# Shaping a nanobody against a PadR family regulator

The starting design is a 115-residue nanobody that sits against the end of a helix and the following loop in its target, a PadR family transcriptional regulator from the Terrabacteria group. All structures and binding outcomes here are computed, and none has been measured.

Target sequence: MTTKILKLTPLTEATYYTLLALNEPLHGYGIIKKVEEMTSGRLILAAGTLYGVLTSLQKYQLIELDHEEEDNKKKKVYRITPLGRDLLDYELRRLEEMVANGKRGVSK

Starting nanobody: QVQLVESGGGLVQAGGSLRLSCAASGFTVSSNNIAWYRQAPGKEREWVAAIIVVGGETKYADSVKGRFTISRDNAKNTVYLQMNSLKPEDTAVYYCYVALGGGYWGQGTQVTVSA

Predicted starting complex, target first:
Amino acid sequence: MTTKILKLTPLTEATYYTLLALNEPLHGYGIIKKVEEMTSGRLILAAGTLYGVLTSLQKYQLIELDHEEEDNKKKKVYRITPLGRDLLDYELRRLEEMVANGKRGVSK
Amino acid sequence: QVQLVESGGGLVQAGGSLRLSCAASGFTVSSNNIAWYRQAPGKEREWVAAIIVVGGETKYADSVKGRFTISRDNAKNTVYLQMNSLKPEDTAVYYCYVALGGGYWGQGTQVTVSA
């Protein structure tokens, strides 16, 4: 991963969960519903927030267009790239360290 | 084994009330975000309410805000949905849900609100 991509960390929750949802190909509404389910409704992405996140993730090649649906709406379906998965793995390891240290500090 | 068992559904007239229960086993309701979803005939399953681990914060869909109240009883490992001022559009199968990394649903309980 390049230095520019690592400067995107720490990820916002919106960015983290959008990348995680795109382990399967999804369009915008599908991403919102997947993130809602993963968080039991704690995080419900506004459409404008998701649009901004998707635009940024595409700019850095962390996601890519998987296909466009052939209906009248021509819905764009996205998926995570190998680079996007590398960024998720990096962020996950950072969070695991924080949790481990937090548990030790809190139990004192 | 993670298990969620809903109860308390039934037939009620518009303006009436019902209380749904979700008895949980295999995990602790106080340590997990728990949600209620519902599915009306011919519609997608929709999120209704959640109780969040941090501070016991509760969240509601706009369509039920002010009418429904989610709560939990940690001693009974049970989550409740108090539904007041019921409307015909609240007619649905109501499901209890926990993510736990994989997504676990109860069997559902039918709520029918007659005009």

Numbering runs sequentially along each chain, with no antibody scheme. Along the target's helix, binder Glu44 hydrogen-bonds to Tyr29, while binder Tyr97 bonds to the backbone of Glu37 and rests against Glu37 and Ser40. At the target's loop, binder Ala35 meets Ser40, and binder Ile52 and Lys59 lie against Arg42. The nanobody's framework Trp47 spans both regions, touching Glu36, Gly41 and Ile44 and hydrogen-bonding to the Ser40 backbone.

Every swap is made in the binder, on the best design so far, called the template.

## Contacts around target Glu37, Ser40 and Arg42

Is I52L+Y97E deleterious to binding? Yes, it is predicted to be strongly so. The template's Ile52 leans on target Arg42 and its Tyr97 on Glu37 and Ser40, but this design has no reliable placement. A new carboxylate beside Glu37 may be repelled, though this pair alone cannot show which swap is responsible.

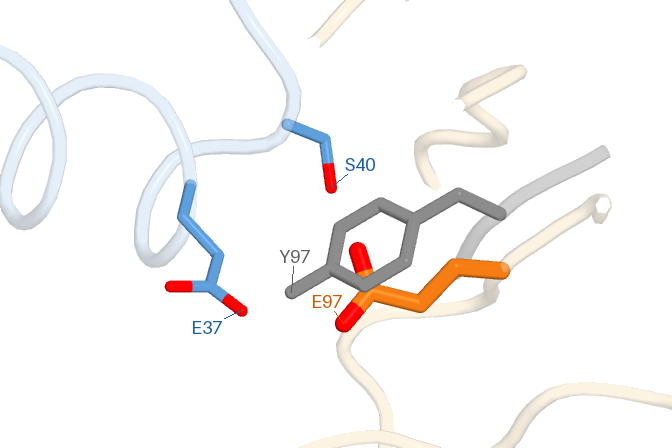
Y97E beside target Glu37 and Ser40, with the old side chain gray, the new one orange and target residues blue. In every panel, a dashed line is a polar contact in that particular model; a bond that most other predictions lack is treated as absent in the text.

Would A35E+I52W outcompete the template? No, it is expected to lose by a wide margin. Ala35 fits against target Ser40 and Ile52 against Arg42, and with both enlarged, no convincing complex forms. Crowding or a buried charge could be the cause.

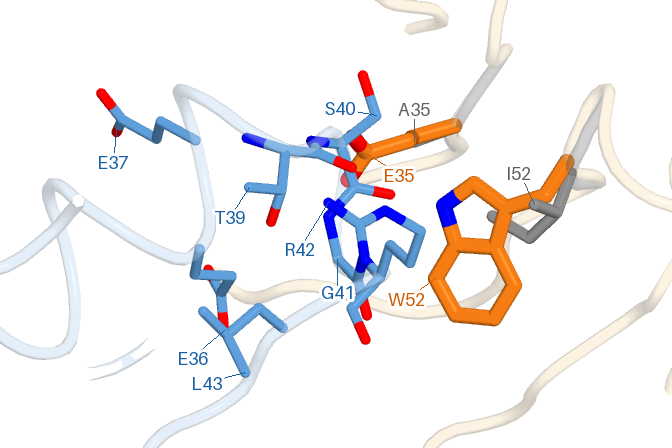
A35E+I52W laid onto the template's pose, near target Glu36, Glu37 and Thr39 through Leu43.

Does Y97E alone make a better binder? No, its predicted binding is far worse. This swap is enough to unsettle the complex without any change at position 52. It probably does so by removing the ring that covers target Glu37 and setting like charges side by side.

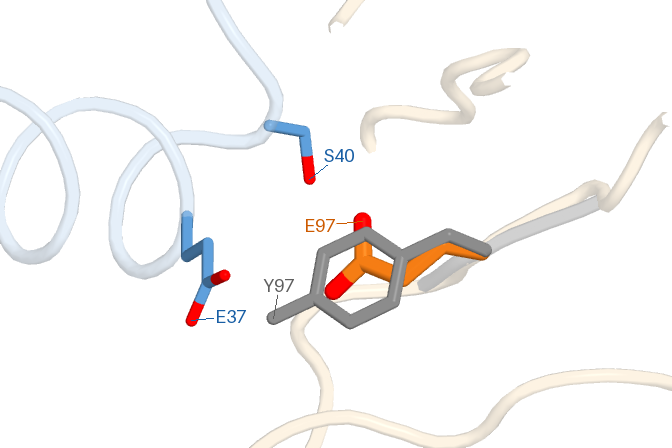
Y97E with target Glu37 and Ser40.

## Around target Met38 and the loop beyond

Would A99S hurt the binder's grip? No, modelled binding holds about steady. Ala99 in CDR3 only grazes target Glu37, Met38 and Ser40, whereas serine hydrogen-bonds to the Met38 backbone. That bond may merely repay the cost of taking the hydroxyl out of water. The template keeps alanine.

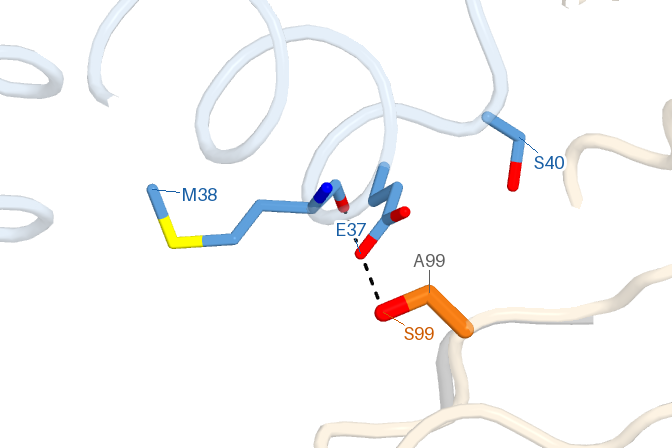
A99S with target Glu37, Met38 and Ser40.

What is the net effect of N33R+A99L? It is a large loss in predicted binding. Asn33 in CDR1 brushes target Thr39, Ser40 and Arg42, and Ala99 is also lightly engaged, yet the design finds no dependable pose. Light contact may not mean spare room.

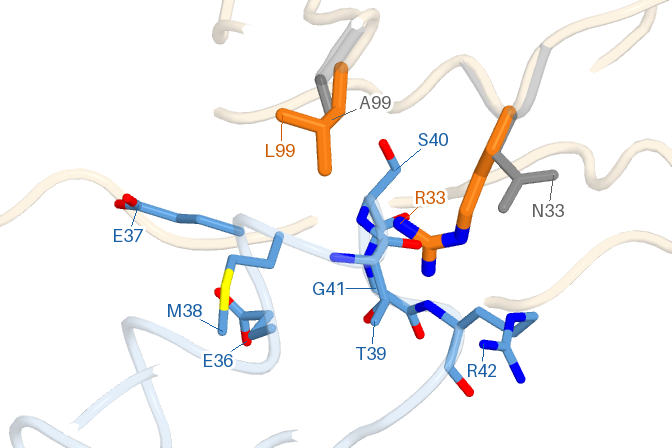
N33R+A99L overlaid on the template's pose, with target Glu36 through Arg42.

Is it true that K59D strengthens binding? No, computed binding gets much weaker. Lys59 in CDR2 lies along target Arg42, and with aspartate the docking becomes uncertain. An acid near arginine looks attractive, but this short side chain probably cannot replace lysine's reach and packing.

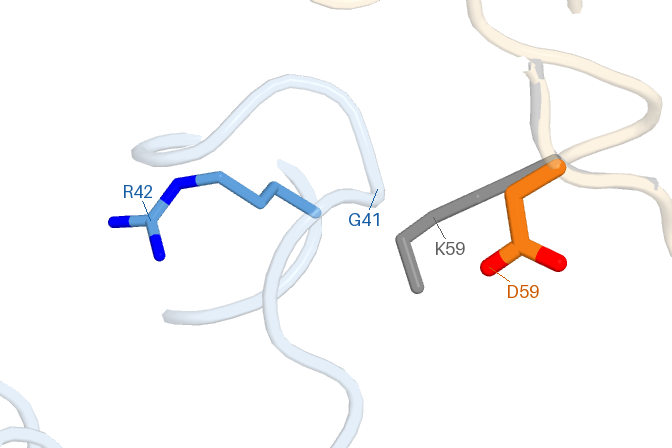
K59D placed on the template's pose, beside target Gly41 and Arg42.

Is N33R deleterious by itself? Yes, severely so in the prediction. Even with Ala99 intact, replacing asparagine's light touch on the loop leaves no credible complex. Arginine may be too long for the space, and it brings positive charge close to target Arg42.

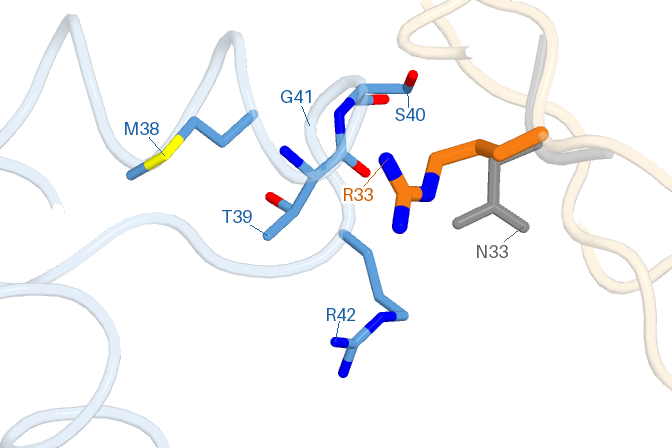
N33R laid onto the template's pose, with target Met38 through Arg42.

## CDR2 and its neighbors

Would I52F+Y97H outcompete the template, which is still the starting design? Yes, the prediction suggests it would, and it becomes the new template. Phe52 keeps isoleucine's contact with target Arg42 and adds Ser40, plausibly because a flat ring covers more of the loop. His97 stays against Glu37 but gives up tyrosine's backbone bond and Ser40 contact. Elsewhere, binder Lys59 gains hydrogen bonds to the backbone of Gly41 and Arg42, and binder Glu44 settles against Tyr29. Neither swap can claim the gain alone.

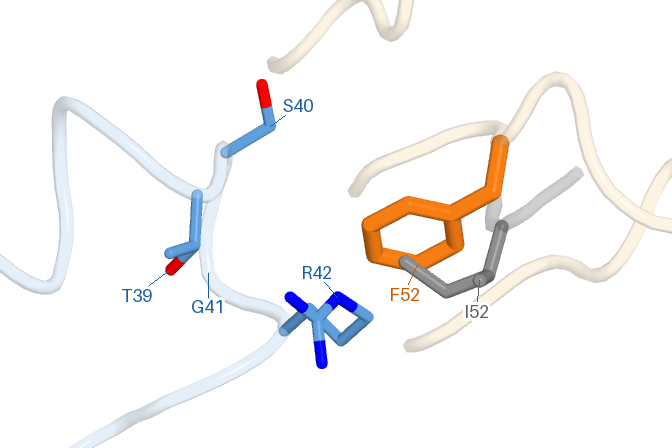
I52F with target Thr39, Ser40, Gly41 and Arg42.

Does N33D+A50Y bind better than this new template? No, it is predicted to bind far worse. Asn33 skims target Thr39 and Ser40, Ala50 just reaches Ser40, and replacing both leaves the nanobody without a clear seat. Tyrosine may crowd the loop, though the aspartate could also contribute.

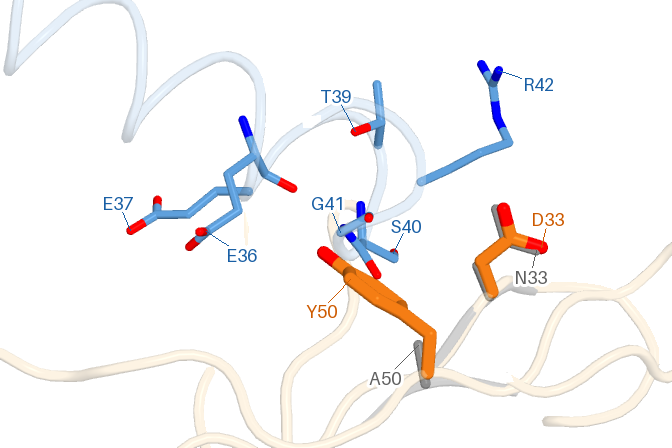
N33D+A50Y overlaid on the template's pose, with target Glu36, Glu37 and Thr39 through Arg42.

Would A35S+A50E hurt the grip? Yes, it is expected to weaken it greatly. Both alanines face target Ser40, and with polar replacements no trustworthy pose emerges. Burying a hydroxyl and a charge there may be costly, but their effects cannot be separated.

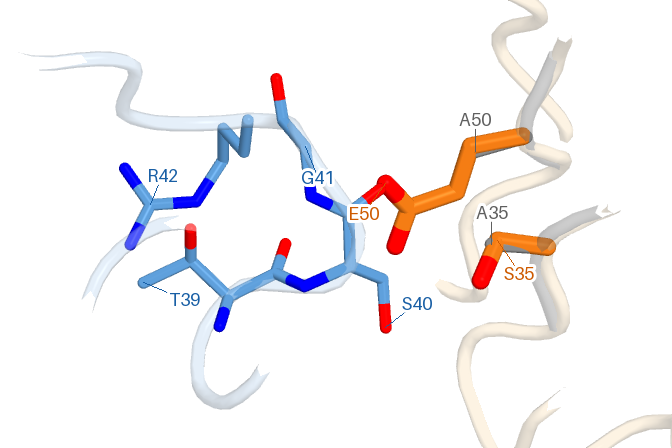
A35S+A50E placed on the template's pose, with target Thr39 through Arg42.

What does A50Q+H97Y do to binding overall? It brings a large predicted loss. The template has Ala50 near target Ser40 and His97 against Glu37, while this design cannot be placed with confidence. Tyr97 is tolerated in the starting design, so suspicion falls on the bulk of glutamine, without proof.

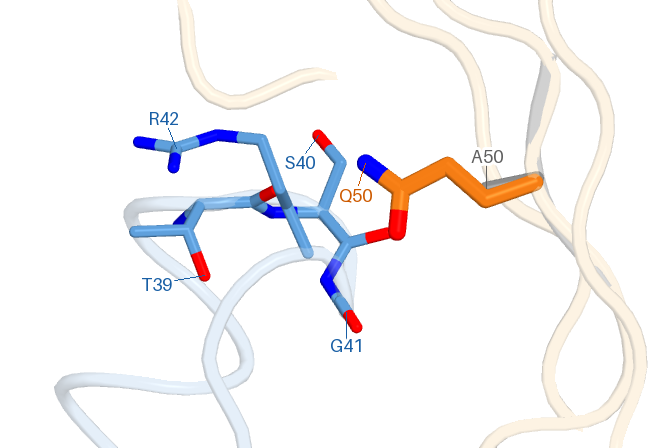
A50Q laid onto the template's pose, with target Thr39 through Arg42.

Is it true that K59W strengthens binding? No, modelled binding falls sharply. The template's Lys59 hydrogen-bonds to the backbone of target Gly41 and Arg42, and with tryptophan the complex is poorly defined. A rigid ring, like the short aspartate earlier, seems a poor substitute for a flexible chain ending in an amine.

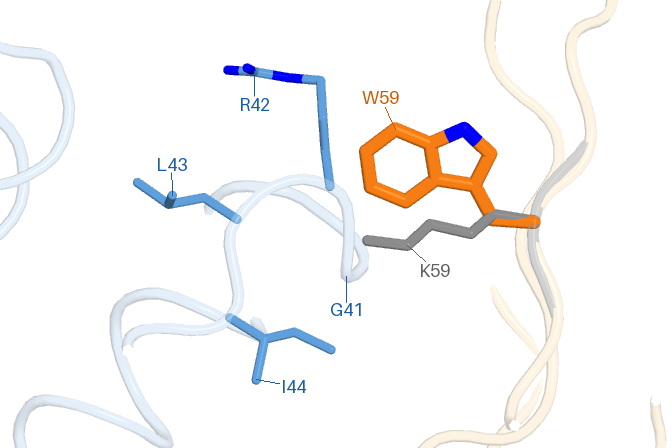
K59W overlaid on the template's pose, with target Gly41 through Ile44.

## CDR3 and CDR1

Is L100R deleterious? No, it is predicted to be roughly neutral. Neither leucine nor arginine makes lasting contact with the target, which probably explains why the added charge matters so little. The template keeps Leu100.

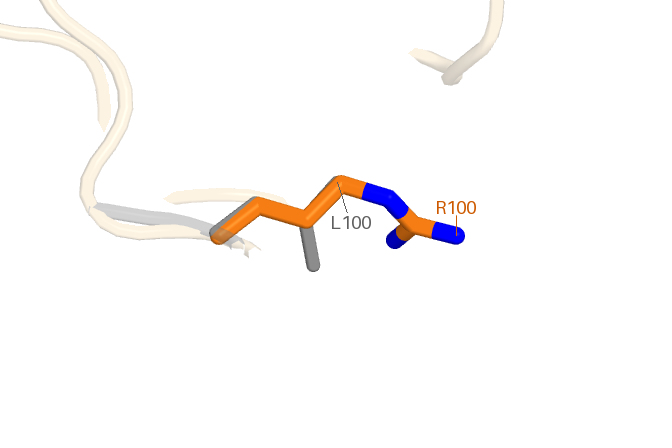
L100R, with no target residue close enough to be drawn.

Would A99W outcompete the template? Yes, it is predicted to, and the swap is carried forward. Ala99 by now rests on target Met38, whereas tryptophan reaches Lys34, Glu37 and Met38. Its broad ring plausibly covers the methionine and the hydrocarbon stems of the charged residues. That appears to outweigh the loss of a hydrogen bond between the backbone of binder Arg45 and target Lys33.

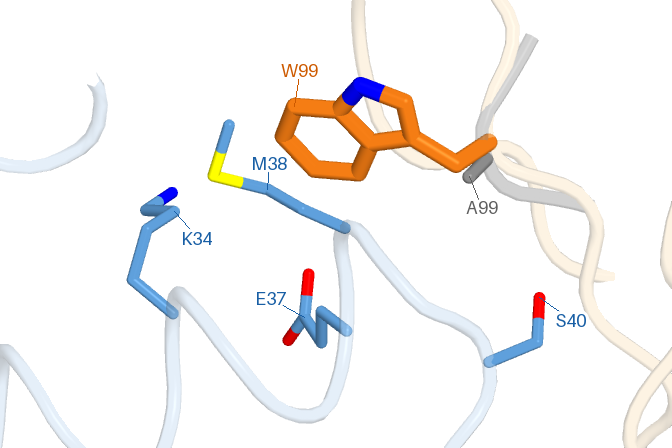
A99W with target Lys34, Glu37, Met38 and Ser40.

Is W99L a better binder than the tryptophan template? No, its computed binding is far worse. The ring's spread across target Lys34, Glu37 and Met38 gives way to an uncertain pose. Lost contacts do not fully explain this, since the smaller alanine and serine both support a complex. Leucine's branched shape may fit badly here.

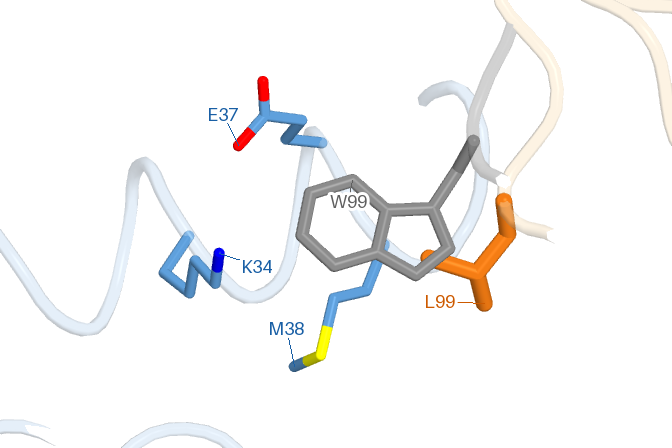
W99L with target Lys34, Glu37 and Met38.

Would A35E alone hurt the grip? Yes, it is predicted to weaken it badly. Ala35 sits directly against target Ser40, and glutamate leaves no well-defined complex. This swap needs no help from I52W to do harm, probably because it forces a larger, charged group into a snug spot.

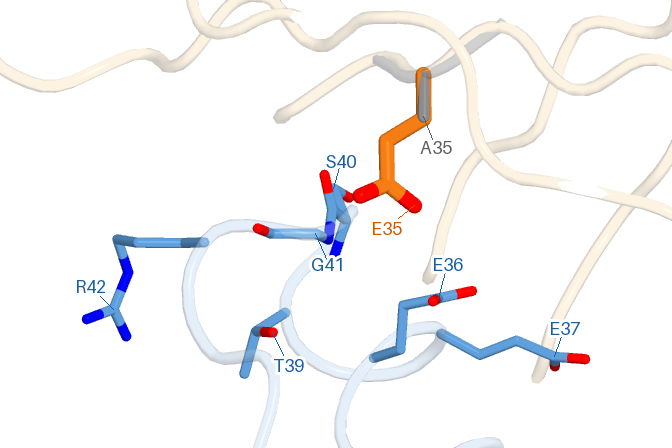
A35E placed on the template's pose, with target Glu36, Glu37 and Thr39 through Arg42.

## The whole interface

Which design comes out best? It is I52F+Y97H+A99W, predicted to bind far better than the start, although confidence in its modelled interface is only moderate.

Final nanobody: QVQLVESGGGLVQAGGSLRLSCAASGFTVSSNNIAWYRQAPGKEREWVAAIFVVGGETKYADSVKGRFTISRDNAKNTVYLQMNSLKPEDTAVYYCHVWLGGGYWGQGTQVTVSA

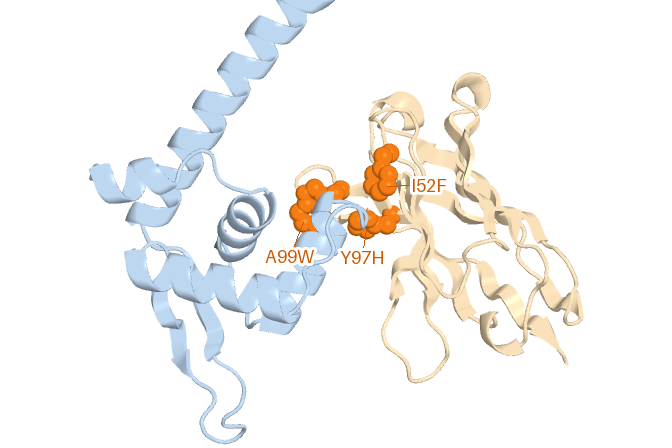
The final complex, with the target pale blue, the binder pale orange and the side chains of I52F+Y97H+A99W as orange spheres.

What does this target want from a binder? Along its helix, the predictions favor rings: binder Trp99 across Lys34, Glu37 and Met38, and binder His97 against Glu37. The nanobody's framework adds hydrogen bonds from Tyr37 to target Glu36 and from Glu44 to target Tyr29.

Around the target's loop, from Ser40 to Arg42, they favor aromatic cover from Trp47 and Phe52, whose gain is seen only together with His97. They also favor small alanines at binder positions 35 and 50, against Ser40, and a long, flexible Lys59 bonding to the Gly41 backbone.

The predictions disfavor glutamate at binder position 35 or 97, arginine at 33, aspartate or tryptophan at 59, and leucine at 99. Larger residues at 50 also look risky, though they appear only in paired swaps.